Side-chain changes in a minibinder against RuvC

The surface this binder covers on RuvC, the bacterial crossover junction endodeoxyribonuclease, is assembled from loops, parts of helices and a bit of strand. It combines a hydrophobic patch containing phenylalanines, several acidic side chains, and a basic stretch bearing lysine and arginine. The binder is a helical miniprotein of 68 residues. Nothing here is measured experimentally: the structures and the binding effects are all computational predictions.

Target sequence: MTNKKKQPPSIDTQKNYRFMVGFDPSLSGTGYAVLDTFYKMPRIAEMGVVKGRTKTWPAGTPYQIKLALIQAKAKELRAKYDPIFPIVFLERGHTGPFNNDTQAVFRARGALESELVGNYIQEYPPSQVKKAITGNGSAEKEEVAEHLAEIFGISLDHFETFDVSDALGVVYTGYLEHVKKGEK

Starting binder sequence: MTEEQREKLEELLDMLKNNQGRGLVKKSIEVAKAFGFTKEQKRVLYSLVNSHDEESAKEFVEEVLKNQ

In silico complex, binder last:
Amino acid sequence: MTNKKKQPPSIDTQKNYRFMVGFDPSLSGTGYAVLDTFYKMPRIAEMGVVKGRTKTWPAGTPYQIKLALIQAKAKELRAKYDPIFPIVFLERGHTGPFNNDTQAVFRARGALESELVGNYIQEYPPSQVKKAITGNGSAEKEEVAEHLAEIFGISLDHFETFDVSDALGVVYTGYLEHVKKGEK
Amino acid sequence: MTEEQREKLEELLDMLKNNQGRGLVKKSIEVAKAFGFTKEQKRVLYSLVNSHDEESAKEFVEEVLKNQ
């Protein structure tokens, strides 16, 4: 048996990928962003947030419904952008076994990742994303969002919440590292 | 509270109440600037906006003003 089926996709190779996807998972809102890399400067093909609170699903909605909504979005994106590239980019969550926010993030990640079978997961810590976008690993959220808006030639109005700008930030970090790395 | 602060806050809260889409990031930044929020206060506000928690966002801003 060869090891070809067990090797993860190469991150550093020249790419035929057209679409790259990033997620910022949480129960309160899972951000997603898809880049179209057909162009020299990648364009935003789609971005948004899977909201944890809506008119249909108000406060107090069981978390299992929120997980199902995240799974549905992941399935939708995979179907729409197939072949979406074999690497999916996530922002690394904060860990702490006694933090309810940490549990919520890991639940959202589990739901998301269950729909990404066959994809390699590339995580970035928030400081790496901030540094890639602004040059400052301690940048505030608004600074990151403002830089992304400038980079993509859009207004801040395009970001519904910071979940969206965070997802765009993580996929753009992946783009810089994965695509732009060999251009120097 | 200035008229500018009131206007921007009311717009933000209405957007959260209606779960209305685009512009929440821009509006929350405008509110933070108009109220002169510290870095920690901005972190709290943005978290409440991300969760669409209009009630807590209103209470938070009111608590900040009360402690001036």

In the starting model, Val25 and Ile29 of the binder's second helix and Tyr46 of its third gather around target Phe162. Binder Lys42 forms salt bridges with target Glu140 and Glu142, while binder Asn19, His52, Asp53 and Glu55 meet the basic stretch at target Lys51 and Arg53. Each candidate is built from, and compared with, the working design, meaning the best design so far.

1. Given p.Lys26Pro, in the binder's second helix, the model would expect improved binding. The lysine only grazes target Leu156 and Asp157, whereas the proline settles against them. A compact, rigid ring may suit this spot because it offers nonpolar surface without the cost of ordering a long, flexible chain. Pro26 enters the working design.

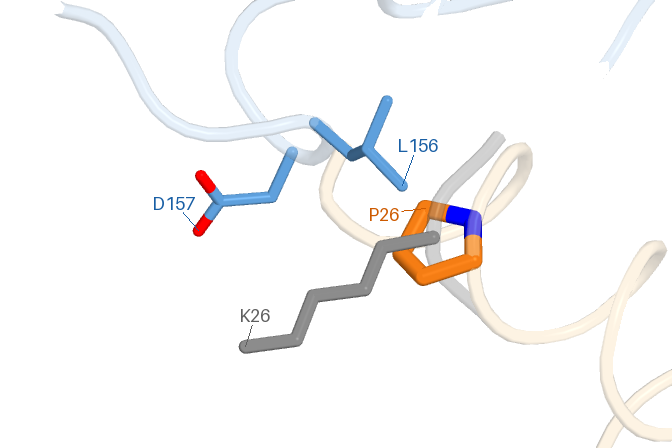
The p.Lys26Pro change beside target Leu156 and Asp157, with the old side chain in gray, the new one in orange and target residues in blue. These views use one predicted model apiece and draw its polar contacts as dashes; the discussion ignores those that don't recur across predictions.

2. The binder with p.Val25Lys, also in the second helix, is predicted to be a far weaker hit than the working design. Valine nestles among target Phe159, Thr161 and Phe162. The lysine variant cannot be placed reliably on the target, so its contacts are unknown, but a long, charged side chain is plausibly a poor fit for this largely hydrophobic site. Val25 stays.

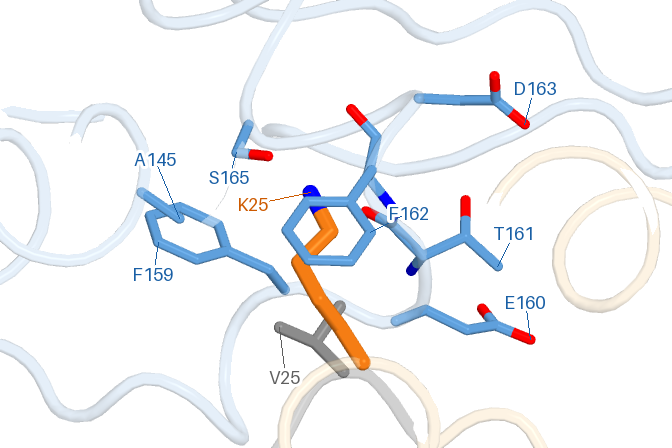
The p.Val25Lys variant laid onto the earlier design's pose, with target residues including Phe159, Thr161 and Phe162.

3. Engagement of the target by the p.Ser51Thr variant is predicted to wane. Ser51, in the binder's third helix, makes only glancing contact with target Ser28 and Arg53. Threonine adds a methyl group on a branch close to the backbone, which helices tend to dislike, but with no dependable model of this complex the cause remains uncertain. The change is dropped.

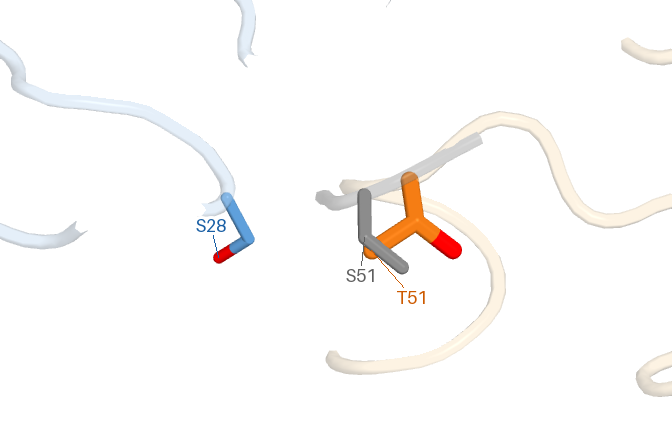
The p.Ser51Thr change beside target Ser28.

4. In the event of p.Lys39Arg, in the third helix, predicted affinity for the target increases. Lysine already lies against target Glu140 and hydrogen-bonds to the backbone of target Ser138. Arginine keeps these contacts and adds a salt bridge to Glu140, while binder Asp53 gains packing against target Arg53. The broad guanidinium group may serve the backbone and the acid well enough to offset its closeness to the positive target Lys130. Arg39 is carried forward.

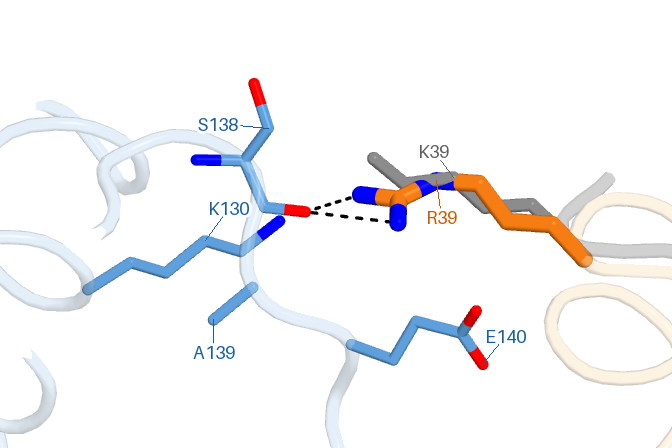
The p.Lys39Arg change with target Lys130, Ser138, Ala139 and Glu140.

5. Given p.His52Tyr, in the loop after the third helix, the model would expect greatly improved binding. Histidine rests against target Lys51 and makes a backbone hydrogen bond to target Arg53. Tyrosine preserves this arrangement, extends its packing to target Arg53, Glu160 and Thr161, and hydrogen-bonds to Glu160. Binder Asn19 also settles against Lys51. The larger ring and its hydroxyl appear to bridge the basic stretch and the neighbouring acidic loop. Tyr52 joins the working design.

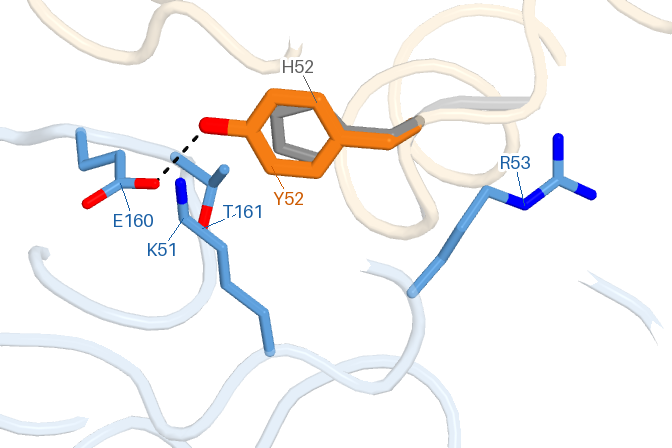
The p.His52Tyr change with target Lys51, Arg53, Glu160 and Thr161.

6. The binder with p.Lys42Phe, in the third helix, is a far weaker predicted hit than the working design. Phenylalanine lies against target Glu142 and Phe162 but gives up lysine's salt bridges to target Glu140 and Glu142. Hydrogen bonds from binder Arg39 to target Ser138 and from binder Asn50 to target Asp163 also disappear. Binder Arg43 picks up a salt bridge with Glu140, yet neither this nor the aromatic contact seems to replace the lost charge. Lys42 is retained.

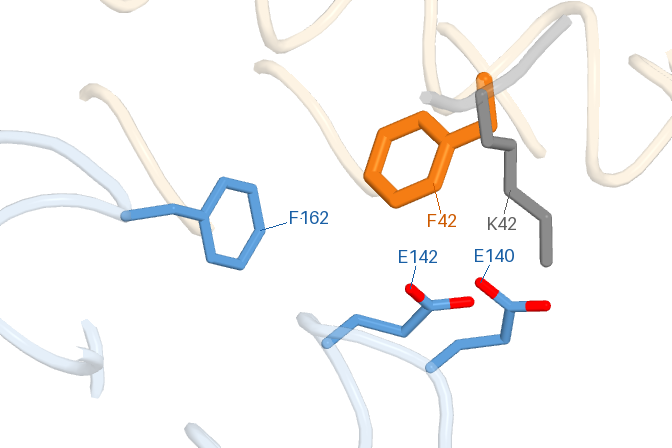
The p.Lys42Phe change with target Glu140, Glu142 and Phe162.

7. Engagement of the target by the p.Ser28Asp variant is expected to wane sharply. The binder's Ser28, in the second helix, has no consistent contact with the target, and the variant yields no trustworthy bound arrangement. Contacts therefore do not explain the result, though a larger, charged group may be unwelcome so near target Phe162. The serine stays.

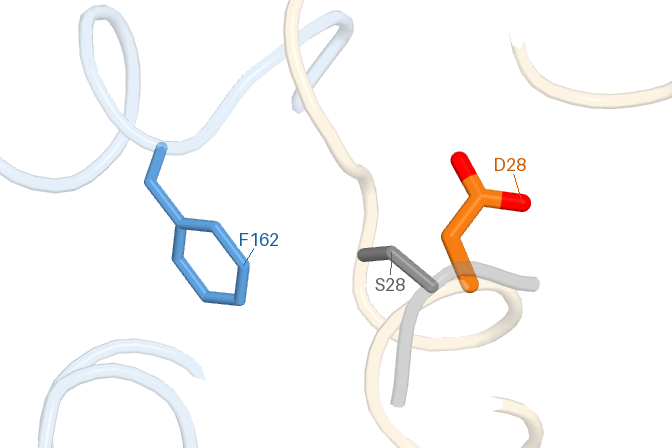
The p.Ser28Asp variant laid onto the earlier design's pose, beside target Phe162.

8. In the event of p.Tyr46Phe, in the third helix, computed affinity stays roughly put. The ring still leans on target Lys141 and Phe162, but removing the hydroxyl removes a hydrogen bond to target Glu142. Binder Tyr52 also loses packing against target Arg53 and Glu160. This suggests that the ring matters more than the hydroxyl at position 46. With no clear gain, the working design keeps Tyr46.

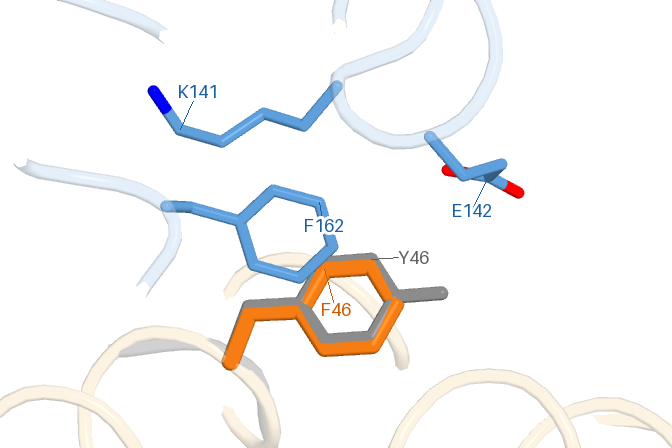
The p.Tyr46Phe change with target Lys141, Glu142 and Phe162.

9. Given p.Ser51Thr, now on a working design that includes Arg39 and Tyr52, the model would expect greatly diminished binding. Serine brushes target Ser28 and Arg53, while threonine presses against target Ser28. Closer contact is not automatically useful: the branched side chain may strain the end of the third helix next to binder position 52, although the contacts show no such disturbance. Ser51 remains.

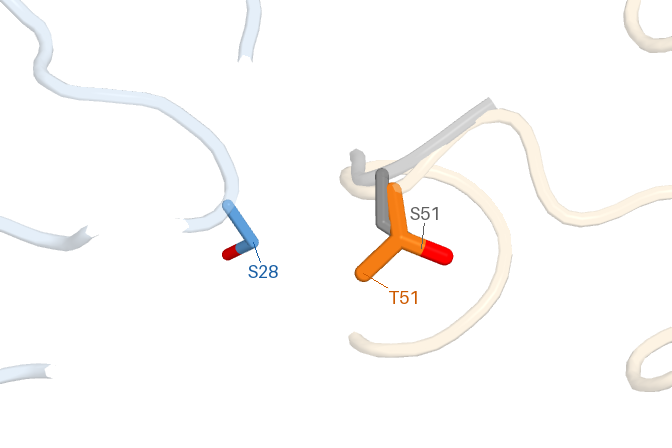
The p.Ser51Thr change with target Ser28 drawn alongside.

10. The binder with p.Arg22Ser, in the loop before the second helix, is predicted to be a stronger hit than the working design. Arginine only skims target Asp157, and serine makes no lasting contact. Elsewhere, packing is lost between binder Asn19 and target Lys51, and between binder Tyr52 and target Glu160. These contacts do not account for the gain; perhaps the loop accommodates a small residue more easily. Ser22 is carried forward.

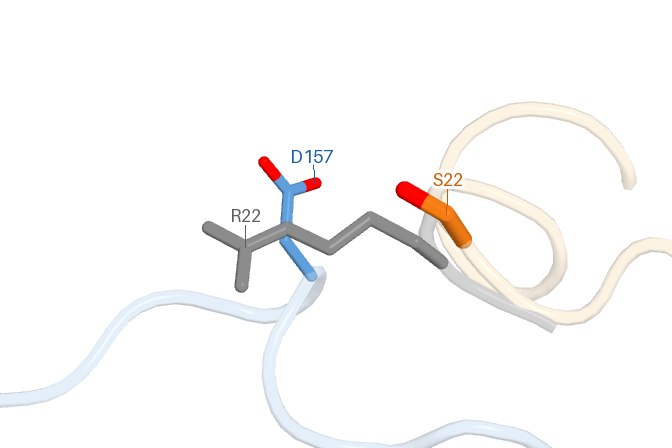
The p.Arg22Ser change beside target Asp157.

11. Modelled engagement of the target by the p.Asn50Phe variant wanes steeply. From the third helix, asparagine fits against target Thr161, Phe162 and Asp163, hydrogen-bonding to Asp163 and the Phe162 backbone. Phenylalanine still meets Thr161 and Phe162 but cannot supply those bonds. Binder Pro26, Tyr46 and Tyr52 also lose some contacts, with Tyr46 gaining others at target Glu142, so the bulky ring probably unsettles the wider interface. Asn50 stays.

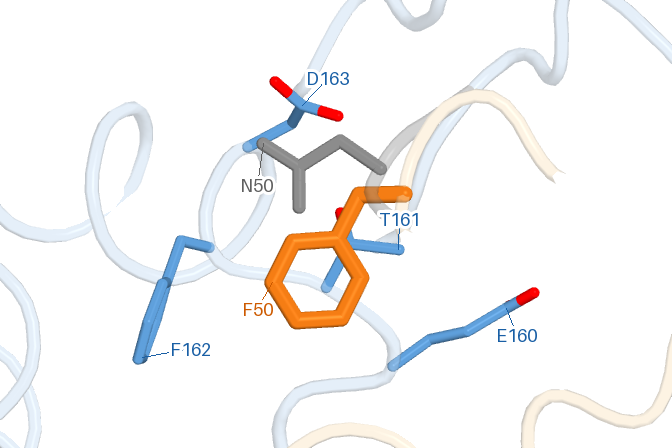
The p.Asn50Phe change with target Glu160, Thr161, Phe162 and Asp163.

12. In the event of p.Gly21Asp, in the loop before the second helix, affinity is expected to decrease greatly. Glycine lies just within reach of target Glu160. Aspartate gains a salt bridge to target Lys51 but brings its negative charge close to Glu160. Repulsion, or the loss of glycine's backbone freedom, may outweigh both that bridge and the new packing of binder Asn19 and Val25 against target Lys51 and Leu156, respectively. Gly21 is retained.

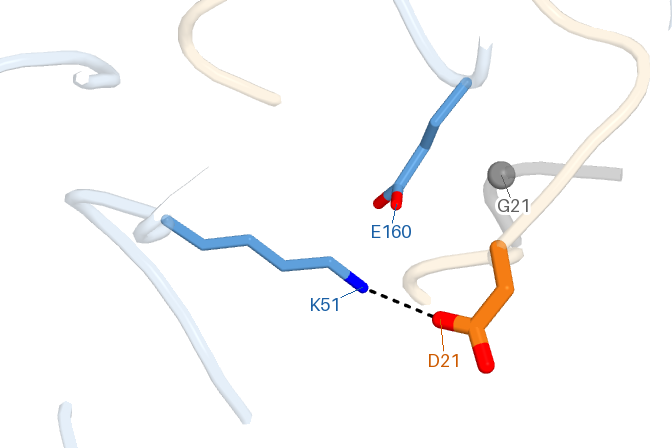
The p.Gly21Asp change with target Lys51 and Glu160.

13. Given p.Ser28Leu, in the binder's second helix, the model would expect much diminished binding. Leucine sits against target Phe162, which serine scarcely reaches. Binder Tyr46 gains contact with target Glu142, while binder Lys42 loses its packing there and binder Asp53 loses its packing against target Arg53. Since acidic and hydrophobic replacements both fare badly, size is a plausible constraint at this position. The change is discarded.

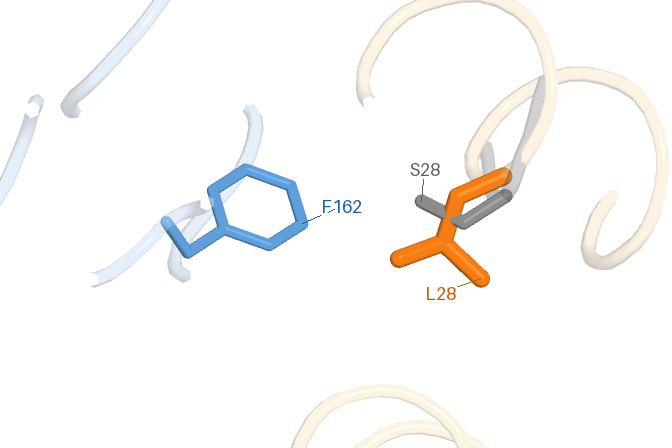
The p.Ser28Leu change beside target Phe162.

14. The binder with p.Tyr52Ala is computed to be a far weaker hit than the working design. Alanine keeps this loop's backbone hydrogen bond to target Arg53, but loses the packing against target Lys51, Arg53 and Thr161 and the hydrogen bond to target Glu160. Together with the histidine comparison, this points to the reach of the tyrosine side chain as the useful feature. Tyr52 stays.

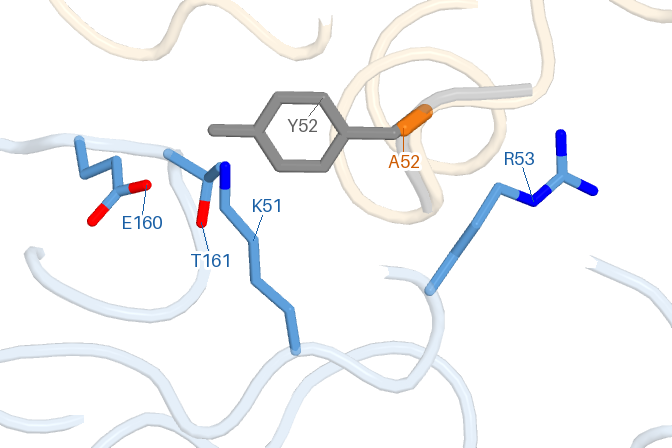
The p.Tyr52Ala change with target Lys51, Arg53, Glu160 and Thr161.

15. Engagement of the target by the p.Lys42Thr variant is predicted to wane. Lysine reaches from the third helix to pair with target Glu140 and Glu142, whereas the short, neutral threonine finds no stable partner. Binder Arg39 and Asn50 lose the same hydrogen bonds as with phenylalanine here, although binder Tyr46 gains contact with Glu142. Both replacements suggest that this position needs a long, positive side chain. Lys42 remains.

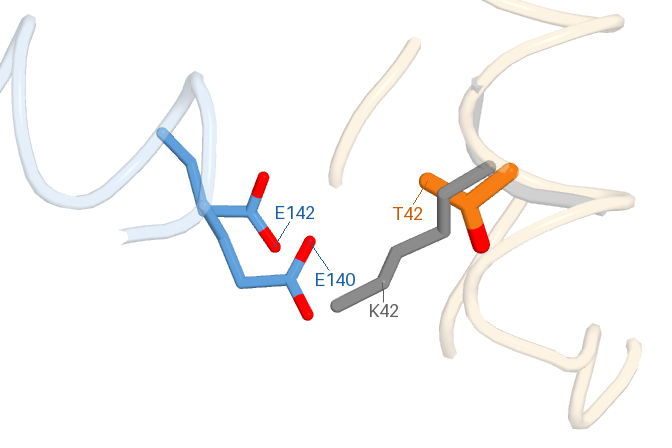
The p.Lys42Thr change with target Glu140 and Glu142.

16. In the event of p.Leu24Val, in the second helix, predicted affinity decreases. Leucine lightly contacts target Glu160 and Thr161, and valine only Glu160. At target Glu142, binder Tyr46 gains a hydrogen bond and binder Lys42 loses packing. These small shifts explain little, and valine's lower preference for helices may contribute. Leu24 is kept.

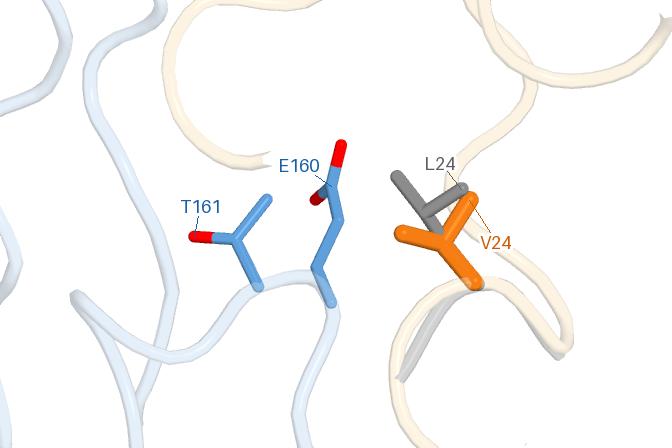
The p.Leu24Val change with target Glu160 and Thr161.

The best design overall is candidate 10, which carries p.Arg22Ser + p.Lys26Pro + p.Lys39Arg + p.His52Tyr. It is predicted to bind far better than the starting design, and its interface is modelled with confidence.

Final binder sequence: MTEEQREKLEELLDMLKNNQGSGLVPKSIEVAKAFGFTREQKRVLYSLVNSYDEESAKEFVEEVLKNQ

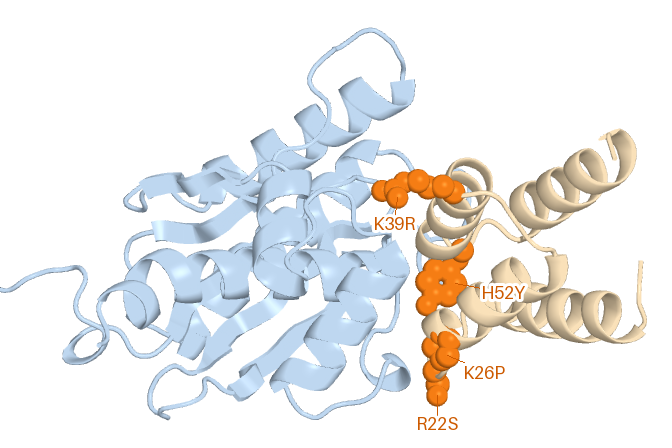
The whole final complex, with the target in pale blue, the binder in pale orange and the side chains that differ from the start as orange spheres.

Against this target, the predictions favor compact nonpolar side chains at binder positions 25 and 26, covering the target surface from Leu156 to Phe162. Binder Ile29, which is untested, and an aromatic ring at position 46, either tyrosine or phenylalanine, complete the cover around Phe162. They favor long, positive side chains facing the target's Glu140 region, with arginine at binder position 39 and lysine at 42. They also favor an asparagine at binder position 50 for its hydrogen bonds, and a tyrosine at 52 to link target Lys51 and Arg53 with Glu160 and Thr161.

At the margins, the predictions favor small residues at binder positions 21, 22, 28 and 51, and leucine over valine at 24. They argue against putting lysine into the hydrophobic site at position 25, placing an acid at 21 beside target Glu160, or trading the polar contacts at 42 and 50 for aromatic bulk.